# A nanobody interface on a Verrucomicrobiae shikimate kinase

A leucine flanked by a proline and a second leucine marked this site on shikimate kinase from Verrucomicrobiae, where it met both CDR1 and CDR3 of the starting nanobody. All structures and binding outcomes here were predicted by computation, and none was measured.

Target: MAQATAAENASDTPPNQGRRRNLVLIGFMGTGKSSVGRRVAESLGFQFVDTDQMVIKYAGKSIAQIFADEGEERFRELETEALRRCTLADGQVIATGGGIVTQPRNHGLLQLAGHVVWLTAKPDTVLDRVSRNHDRPLLQTDDPLATIRDLYASRVELYRACAAEEIDTTNLSLEETAHGLSESARIALG

Starting nanobody: QVQLQESGGGLVQAGGSLRLSCTYSGQTSSIFLIGWFRQAPGKERETVATITFTTGRTQYADAVKGRFTISRDNAKDTVYLEMNSLKPEDTAVYYCASRPKYGDDLEFYNWGQGTQVTVSS

Modelled complex:
Amino acid sequence: MAQATAAENASDTPPNQGRRRNLVLIGFMGTGKSSVGRRVAESLGFQFVDTDQMVIKYAGKSIAQIFADEGEERFRELETEALRRCTLADGQVIATGGGIVTQPRNHGLLQLAGHVVWLTAKPDTVLDRVSRNHDRPLLQTDDPLATIRDLYASRVELYRACAAEEIDTTNLSLEETAHGLSESARIALG
Amino acid sequence: QVQLQESGGGLVQAGGSLRLSCTYSGQTSSIFLIGWFRQAPGKERETVATITFTTGRTQYADAVKGRFTISRDNAKDTVYLEMNSLKPEDTAVYYCASRPKYGDDLEFYNWGQGTQVTVSS
Repeated sequence: MAQATAAENASDTPPNQGRRRNLVLIGFMGTGKSSVGRRVAESLGFQFVDTDQMVIKYAGKSIAQIFADEGEERFRELETEALRRCTLADGQVIATGGGIVTQPRNHGLLQLAGHVVWLTAKPDTVLDRVSRNHDRPLLQTDDPLATIRDLYASRVELYRACAAEEIDTTNLSLEETAHGLSESARIALG
Repeated sequence: QVQLQESGGGLVQAGGSLRLSCTYSGQTSSIFLIGWFRQAPGKERETVATITFTTGRTQYADAVKGRFTISRDNAKDTVYLEMNSLKPEDTAVYYCASRPKYGDDLEFYNWGQGTQVTVSS
């Protein structure tokens, strides 16, 4: 259903012949964008790129340090520049940060960059996945599921608006998700 | 960007009370939540309490539940931490921090400078 409002993007969307042959992954934390993305890149013979890692490399410091030293607006500028650079090449699986969709200036760039797939999962599955490996401040409270639900609700319509396709990973293994996504990419990028 | 300033710290006797204030300014529409955190000497920073701006939901760490209350006064652009029944182990520098609506890393907070709370026995 991501195509419900395609007409409103027509003037800002490059012609189909200008869209890059890349797979672009958007979605909330805990949905497997990096791990699935690496596996899919291997399967397609594509390069795996991660916009957050590009920002870290350009800035020479962690994202947390960028926020501390220079603020969120600076991070968002670097994030947009990383995404813009992804539009200069083909043959990529591009994992993006969970907030990349929140900046309207990124919406056209996502469409130009390639076939945009939203990896989603139910909030309780997200909580389970992020809790396994992290001592995160937001999870050190009495109802972290409520926090995950609140964050998810604030973003869900933005993901839906940017995506050409949605894959719910809630009940899928890494391998199942990577296989399905690889097949979708072969069809979409043909 | 969001700017945060804490106040209200000080020296208090065990069993006493103190109220901390966190005044926020700047691009405040980007705030998803504000939290209070604390760091005692030689220890890692830990979460104390959070308040979610969109829902008003409050949450607490186990160590402070029932003793501390986080609240927000929208008219004054301020988040409070009411600390009651203070114990010597509550001694720490207290920080407020905000989390934006966006980002994939749960550790991306704008941080205040901190305010010292010392609870004497």

Numbering is sequential along each chain rather than by an antibody scheme. Each mutant was made from, and compared with, the best design so far, called the template. All mutations were in the nanobody.

## CDR3 at the methionine and arginine surfaces

The first mutant combined Y102->L and L106->F. Y102 touched target T102 and hydrogen-bonded through its backbone to target R76, while L106 lay against target M29, R136, L138 and L139. The mutant ranked far lower and was set aside. It had no reliable binding pose; phenylalanine may have crowded the patch, but the mutations were not separated.

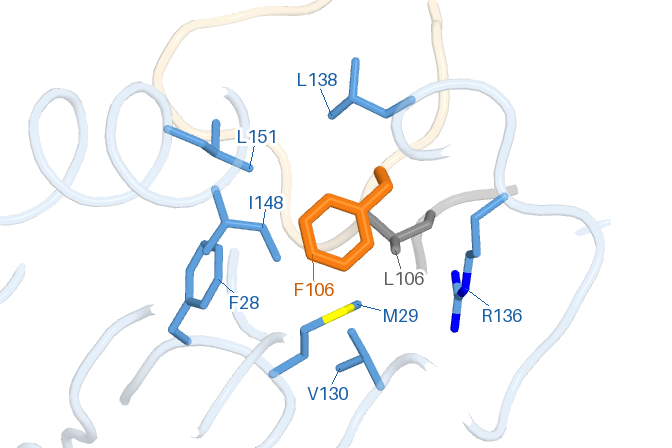
L106->F near target M29, R136 and L138, with the old side chain gray, the new one orange and target residues blue. Dashes in these pictures mark polar contacts in a single prediction; only those that persist from model to model count as bonds in the text.

Y102->S alone replaced the tyrosine that touched target T102 and R76. This mutant outperformed the template in silico and succeeded it. Serine kept both contacts and added hydrogen bonds to target E72 and R76, suggesting that a small hydroxyl side chain suited this charged surface.

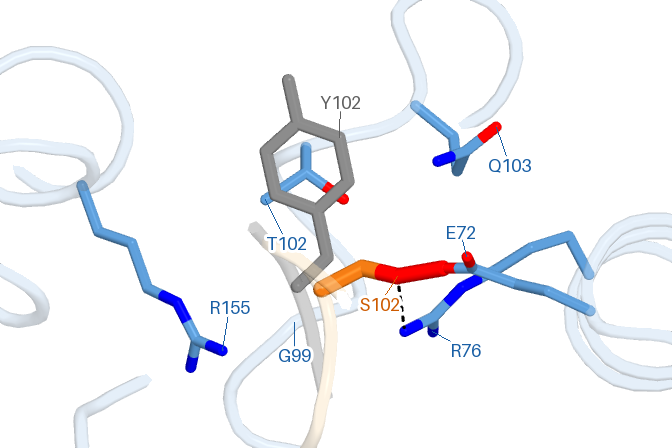
Y102->S with target E72, R76 and T102.

L106->R changed the leucine resting on target M29, V130, R136, L138 and L139. A much weaker binder was expected, and the template was retained. No dependable pose emerged, plausibly because a positive charge fitted poorly among hydrophobic side chains and beside target R136.

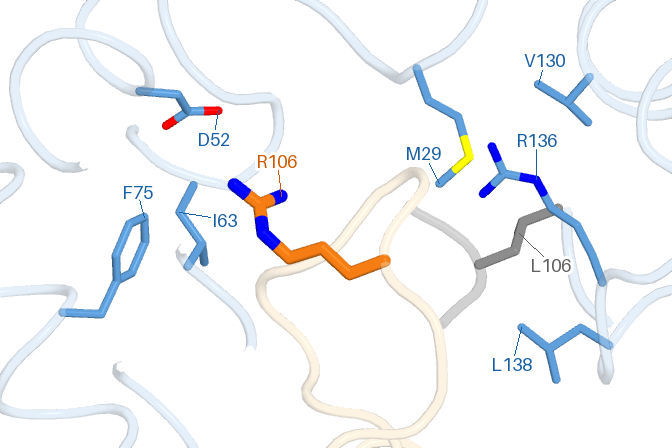
L106->R, laid onto the template's pose, with target M29, V130, R136 and L138.

## CDR1 and the middle of CDR3

In CDR1, F32->L replaced a ring lying across target D150 and L151. The mutant ranked lower and was dropped. Leucine reached only L151, and nanobody T55 lost its hydrogen bond to target D150, so the broad ring probably covered this helix better.

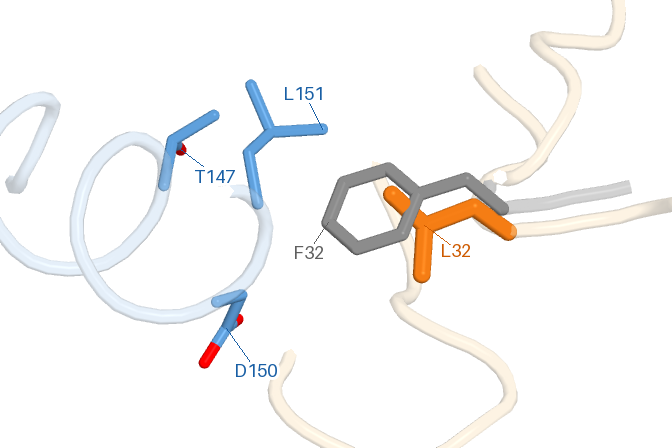
F32->L with target T147, D150 and L151.

D104->F replaced an aspartate that nestled against target G97 and G98 and hydrogen-bonded to the backbone of G98 and G99, close to the like charges of target D52 and E79. The mutant underperformed badly in silico and was discarded. Its pose was unresolved. Losing the backbone bonds and adding a bulky ring presumably outweighed any relief of repulsion.

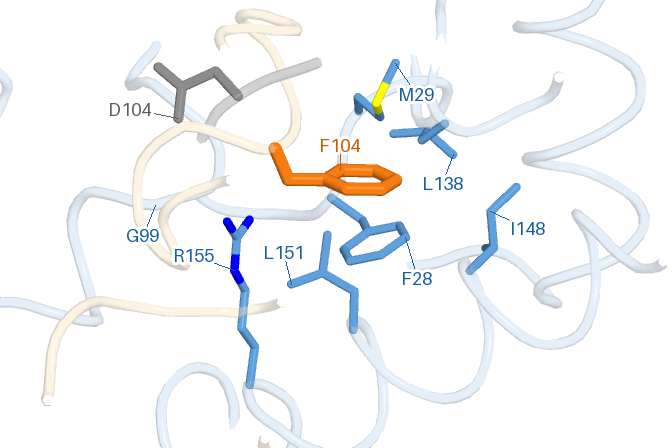
D104->F with target F28, M29, G99 and R155.

L106->I was paired with F108->W. The leucine occupied the patch around target M29 and L138, and the phenylalanine touched target P137 and L138. The pair was expected to reduce affinity sharply and was not kept. No trustworthy pose was obtained, and either the altered branching or the larger ring could have spoiled the fit.

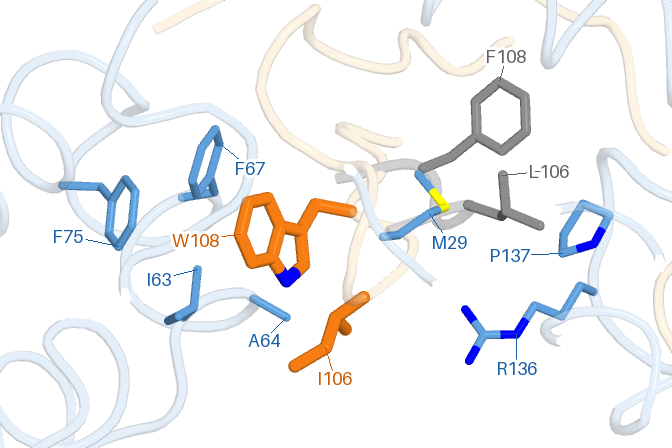
L106->I and F108->W, laid onto the template's pose, with target M29, F67, R136 and P137.

F32->I again exchanged the ring over target D150 and L151. It ranked below the template, which stayed. Like leucine, isoleucine touched only L151; nanobody R57 gained contact with target D150, while nanobody Q1 left target G71. Both substitutions pointed to a preference for the flat aromatic surface.

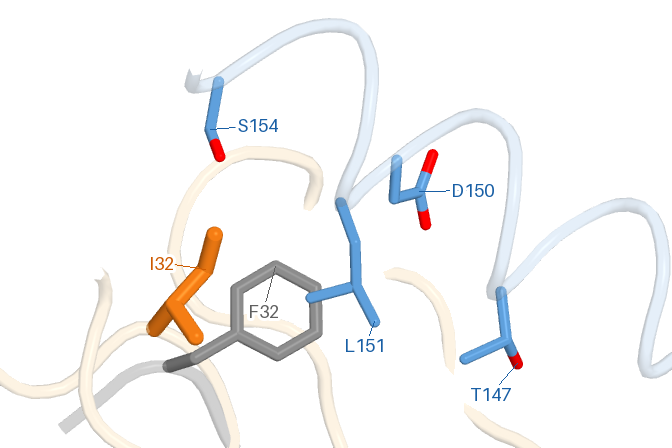
F32->I with target D150, L151 and S154.

## CDR2 and the start of CDR3

R57->N accompanied K101->R. R57 touched target A146 and formed a salt bridge with target D150, while the K101 backbone bonded to target R155. This mutant was expected to be a weaker binder and was abandoned. R101 preserved the backbone bond, but N57 offered only a hydrogen bond to D150. The lost salt bridge was a likely, though unisolated, cause.

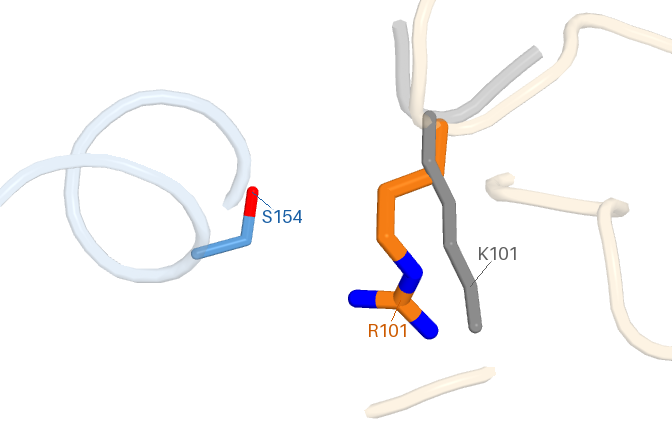
K101->R beside target S154.

R99->M replaced an arginine that touched target L151 and sat close to target R155. The mutant ranked higher and became the template. Methionine made no persistent target contact, and nanobody L33, P100 and L106 lost some of theirs, although nanobody T47 settled against target Q140. The benefit therefore probably came from removing repulsion between the arginines.

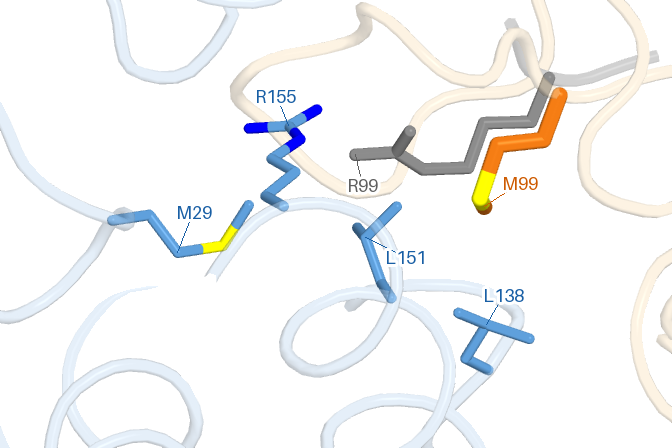
R99->M with target L138, L151 and R155.

Q59->N and G103->V came together. Q59 contacted target T141, D143 and T147, and the G103 backbone bonded to target R155. The combination was expected to enhance affinity and was carried forward. N59 kept its partners but lost the hydrogen bond to T141, while V103 kept the backbone bond and reached target F67. Nanobody D104 shifted toward target F28 and M29, away from the acidic D52 and E79. The added hydrophobic contact and reduced repulsion may both have helped, but neither mutation could be credited alone.

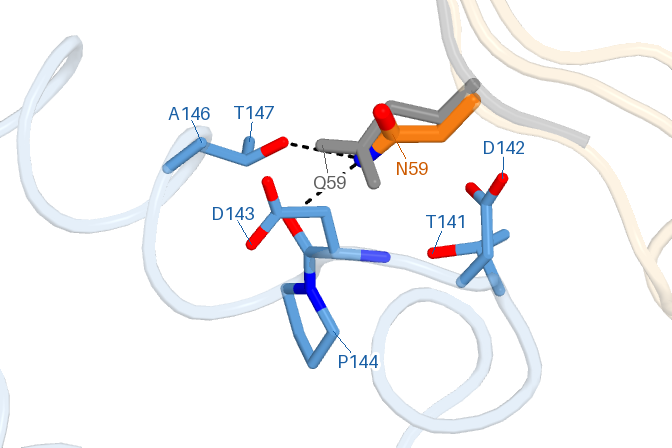
Q59->N with target T141, D143 and T147.

The next mutant carried T52->Y and P100->D. T52 only grazed target T147 and D150, and P100 rested on target F67. It ranked far below the template and was rejected. No convincing pose was found; tyrosine may have been too large, or aspartate unsuited to the aromatic surface near target E72.

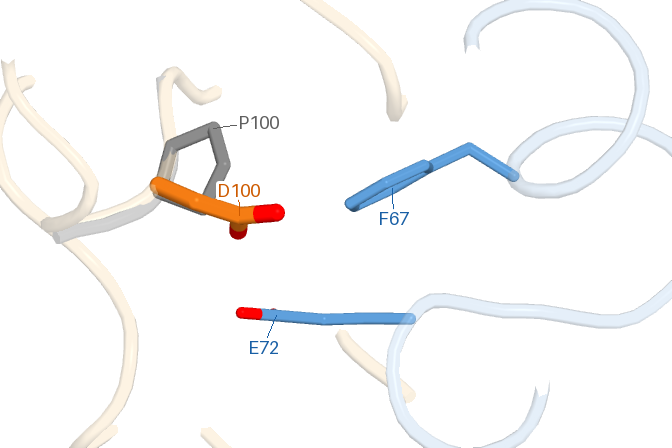
P100->D, laid onto the template's pose, with target F67 and E72.

## The aromatic rim and the leucine-rich center

Y109->L replaced a tyrosine spanning target I63, A64 and F67. The mutant ranked about level with the template, which was kept. Leucine touched only F67, nanobody V103 left that ring, and nanobody D104 lost a salt bridge with target R155. These losses did not explain the unchanged standing.

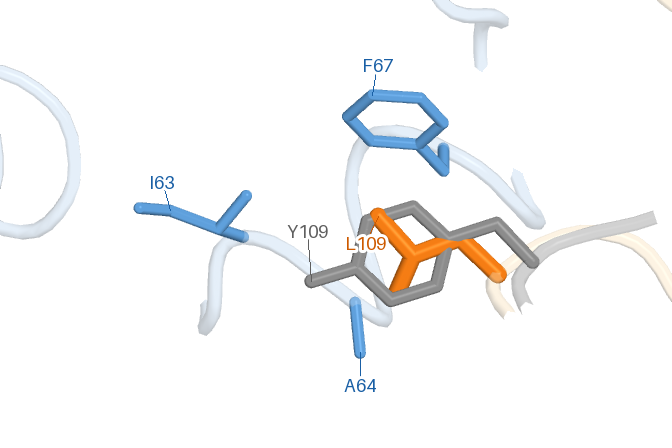
Y109->L with target I63, A64 and F67.

R57->K was combined with L106->H. R57 touched target A146 and paired with D150, while L106 met target M29, R136, L138 and I148. Predicted affinity fell steeply, so neither mutation was retained. The complex could not be placed reliably. Since lysine preserved the charge, the polar histidine in a hydrophobic patch was the likelier cause.

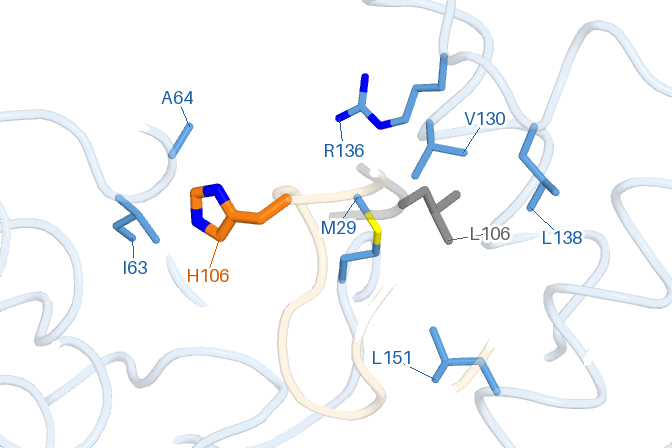
L106->H, laid onto the template's pose, with target M29, R136, L138 and L151.

T50->V was tested with D104->E. T50 brushed target L138 and T141; D104 contacted target F28, M29 and G98 and formed a salt bridge with R155. The mutant performed about equally in silico, leaving the template in place. V50 rested on T141. E104 lost the salt bridge and bonded to the backbone of target G98 and G99, near the acidic D52 and E79. Gains and losses may have balanced.

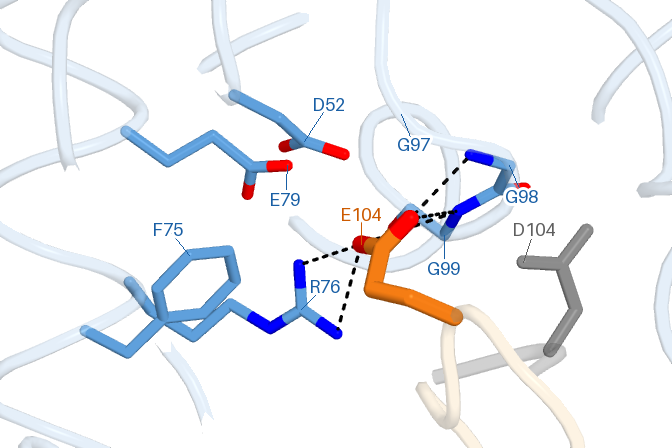
D104->E with target D52, E79, G98 and G99.

T52->Y was then made alone, at the threonine skimming target T147 and D150. It was expected to be a far weaker binder and was not adopted. Again no credible pose resulted, suggesting that light contact had not meant room for a ring. Tyrosine could thus account for the earlier double mutant, leaving the effect of P100->D unknown.

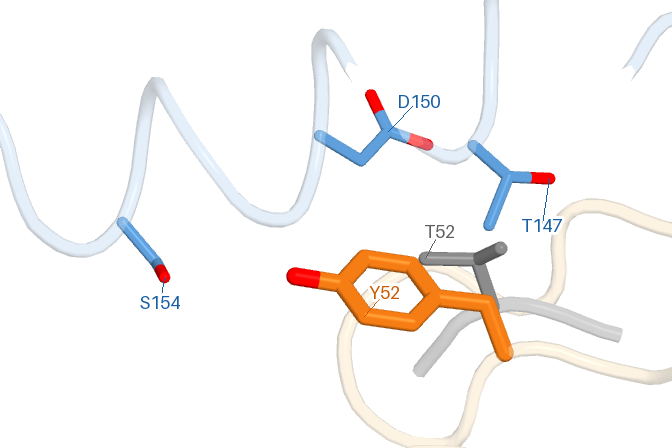
T52->Y with target T147, D150 and S154.

L33->M was joined by F108->P. L33 made marginal contact with target L138 and T147, and F108 lay on target P137. The mutant outperformed the template in silico and replaced it. M33 settled onto L138 and T147, P108 covered P137 and L138, and nanobody M99 now reached target L138 and L151. Closer packing around L138 probably outweighed the hydrogen bonds lost between nanobody T47 and target Q140, though the mutations' shares were unknown.

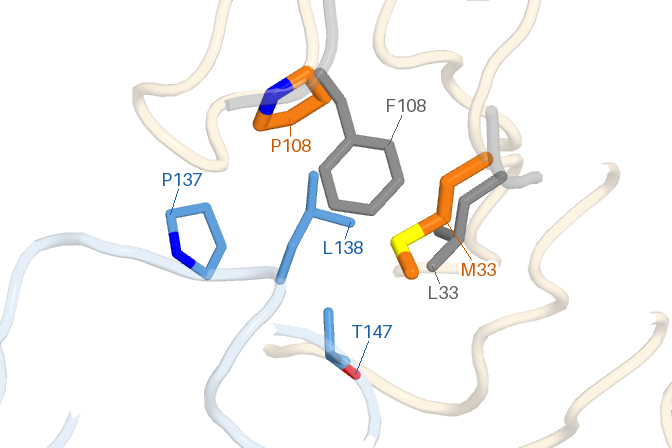
L33->M and F108->P with target P137, L138 and T147.

N59->R was paired with Y109->D. N59 touched target T141 and hydrogen-bonded to T147, and Y109 covered target I63, A64 and F67. The mutant ranked much lower and was not taken forward. It gave no dependable pose. Arginine may have overfilled a short polar contact, or aspartate may have suited the hydrophobic rim poorly.

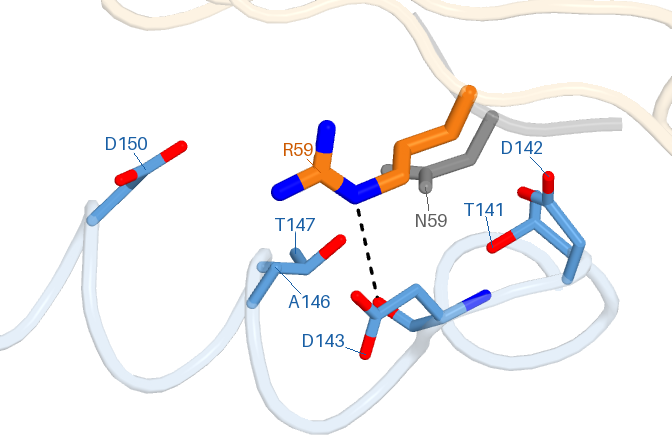
N59->R, laid onto the template's pose, with target T141, D142, D143 and T147.

## The whole interface

The best design carried L33->M, Q59->N, R99->M, Y102->S, G103->V and F108->P. It ranked far higher than the starting nanobody, and its interface was predicted with confidence.

Final nanobody: QVQLQESGGGLVQAGGSLRLSCTYSGQTSSIFMIGWFRQAPGKERETVATITFTTGRTNYADAVKGRFTISRDNAKDTVYLEMNSLKPEDTAVYYCASMPKSVDDLEPYNWGQGTQVTVSS

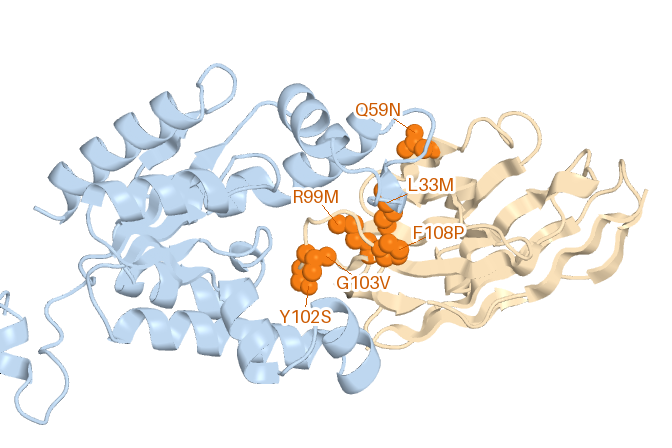
The final complex, with the target pale blue, the nanobody pale orange and side chains that differ from the start as orange spheres.

The predictions favored hydrophobic coverage of target M29, P137, L138 and L151, supplied by nanobody M33, M99, L106 and P108. Every mutant that replaced L106 ranked far lower, although only arginine was tested alone. Along the helix bearing target D150, they favored a ring at nanobody position 32, a small residue at 52 and, less certainly, arginine at 57.

Elsewhere in the nanobody, they favored a neutral residue at 99 near target R155, serine at 102 facing target E72, and an acidic side chain at 104. Asparagine at 59 and valine at 103 were favored as a pair, and either tyrosine or leucine served at 109 against target F67. The predictions argued against bulky rings at 52 or 104, positive charge at 99 or 106, and trading the ring at 32 for a branched aliphatic side chain.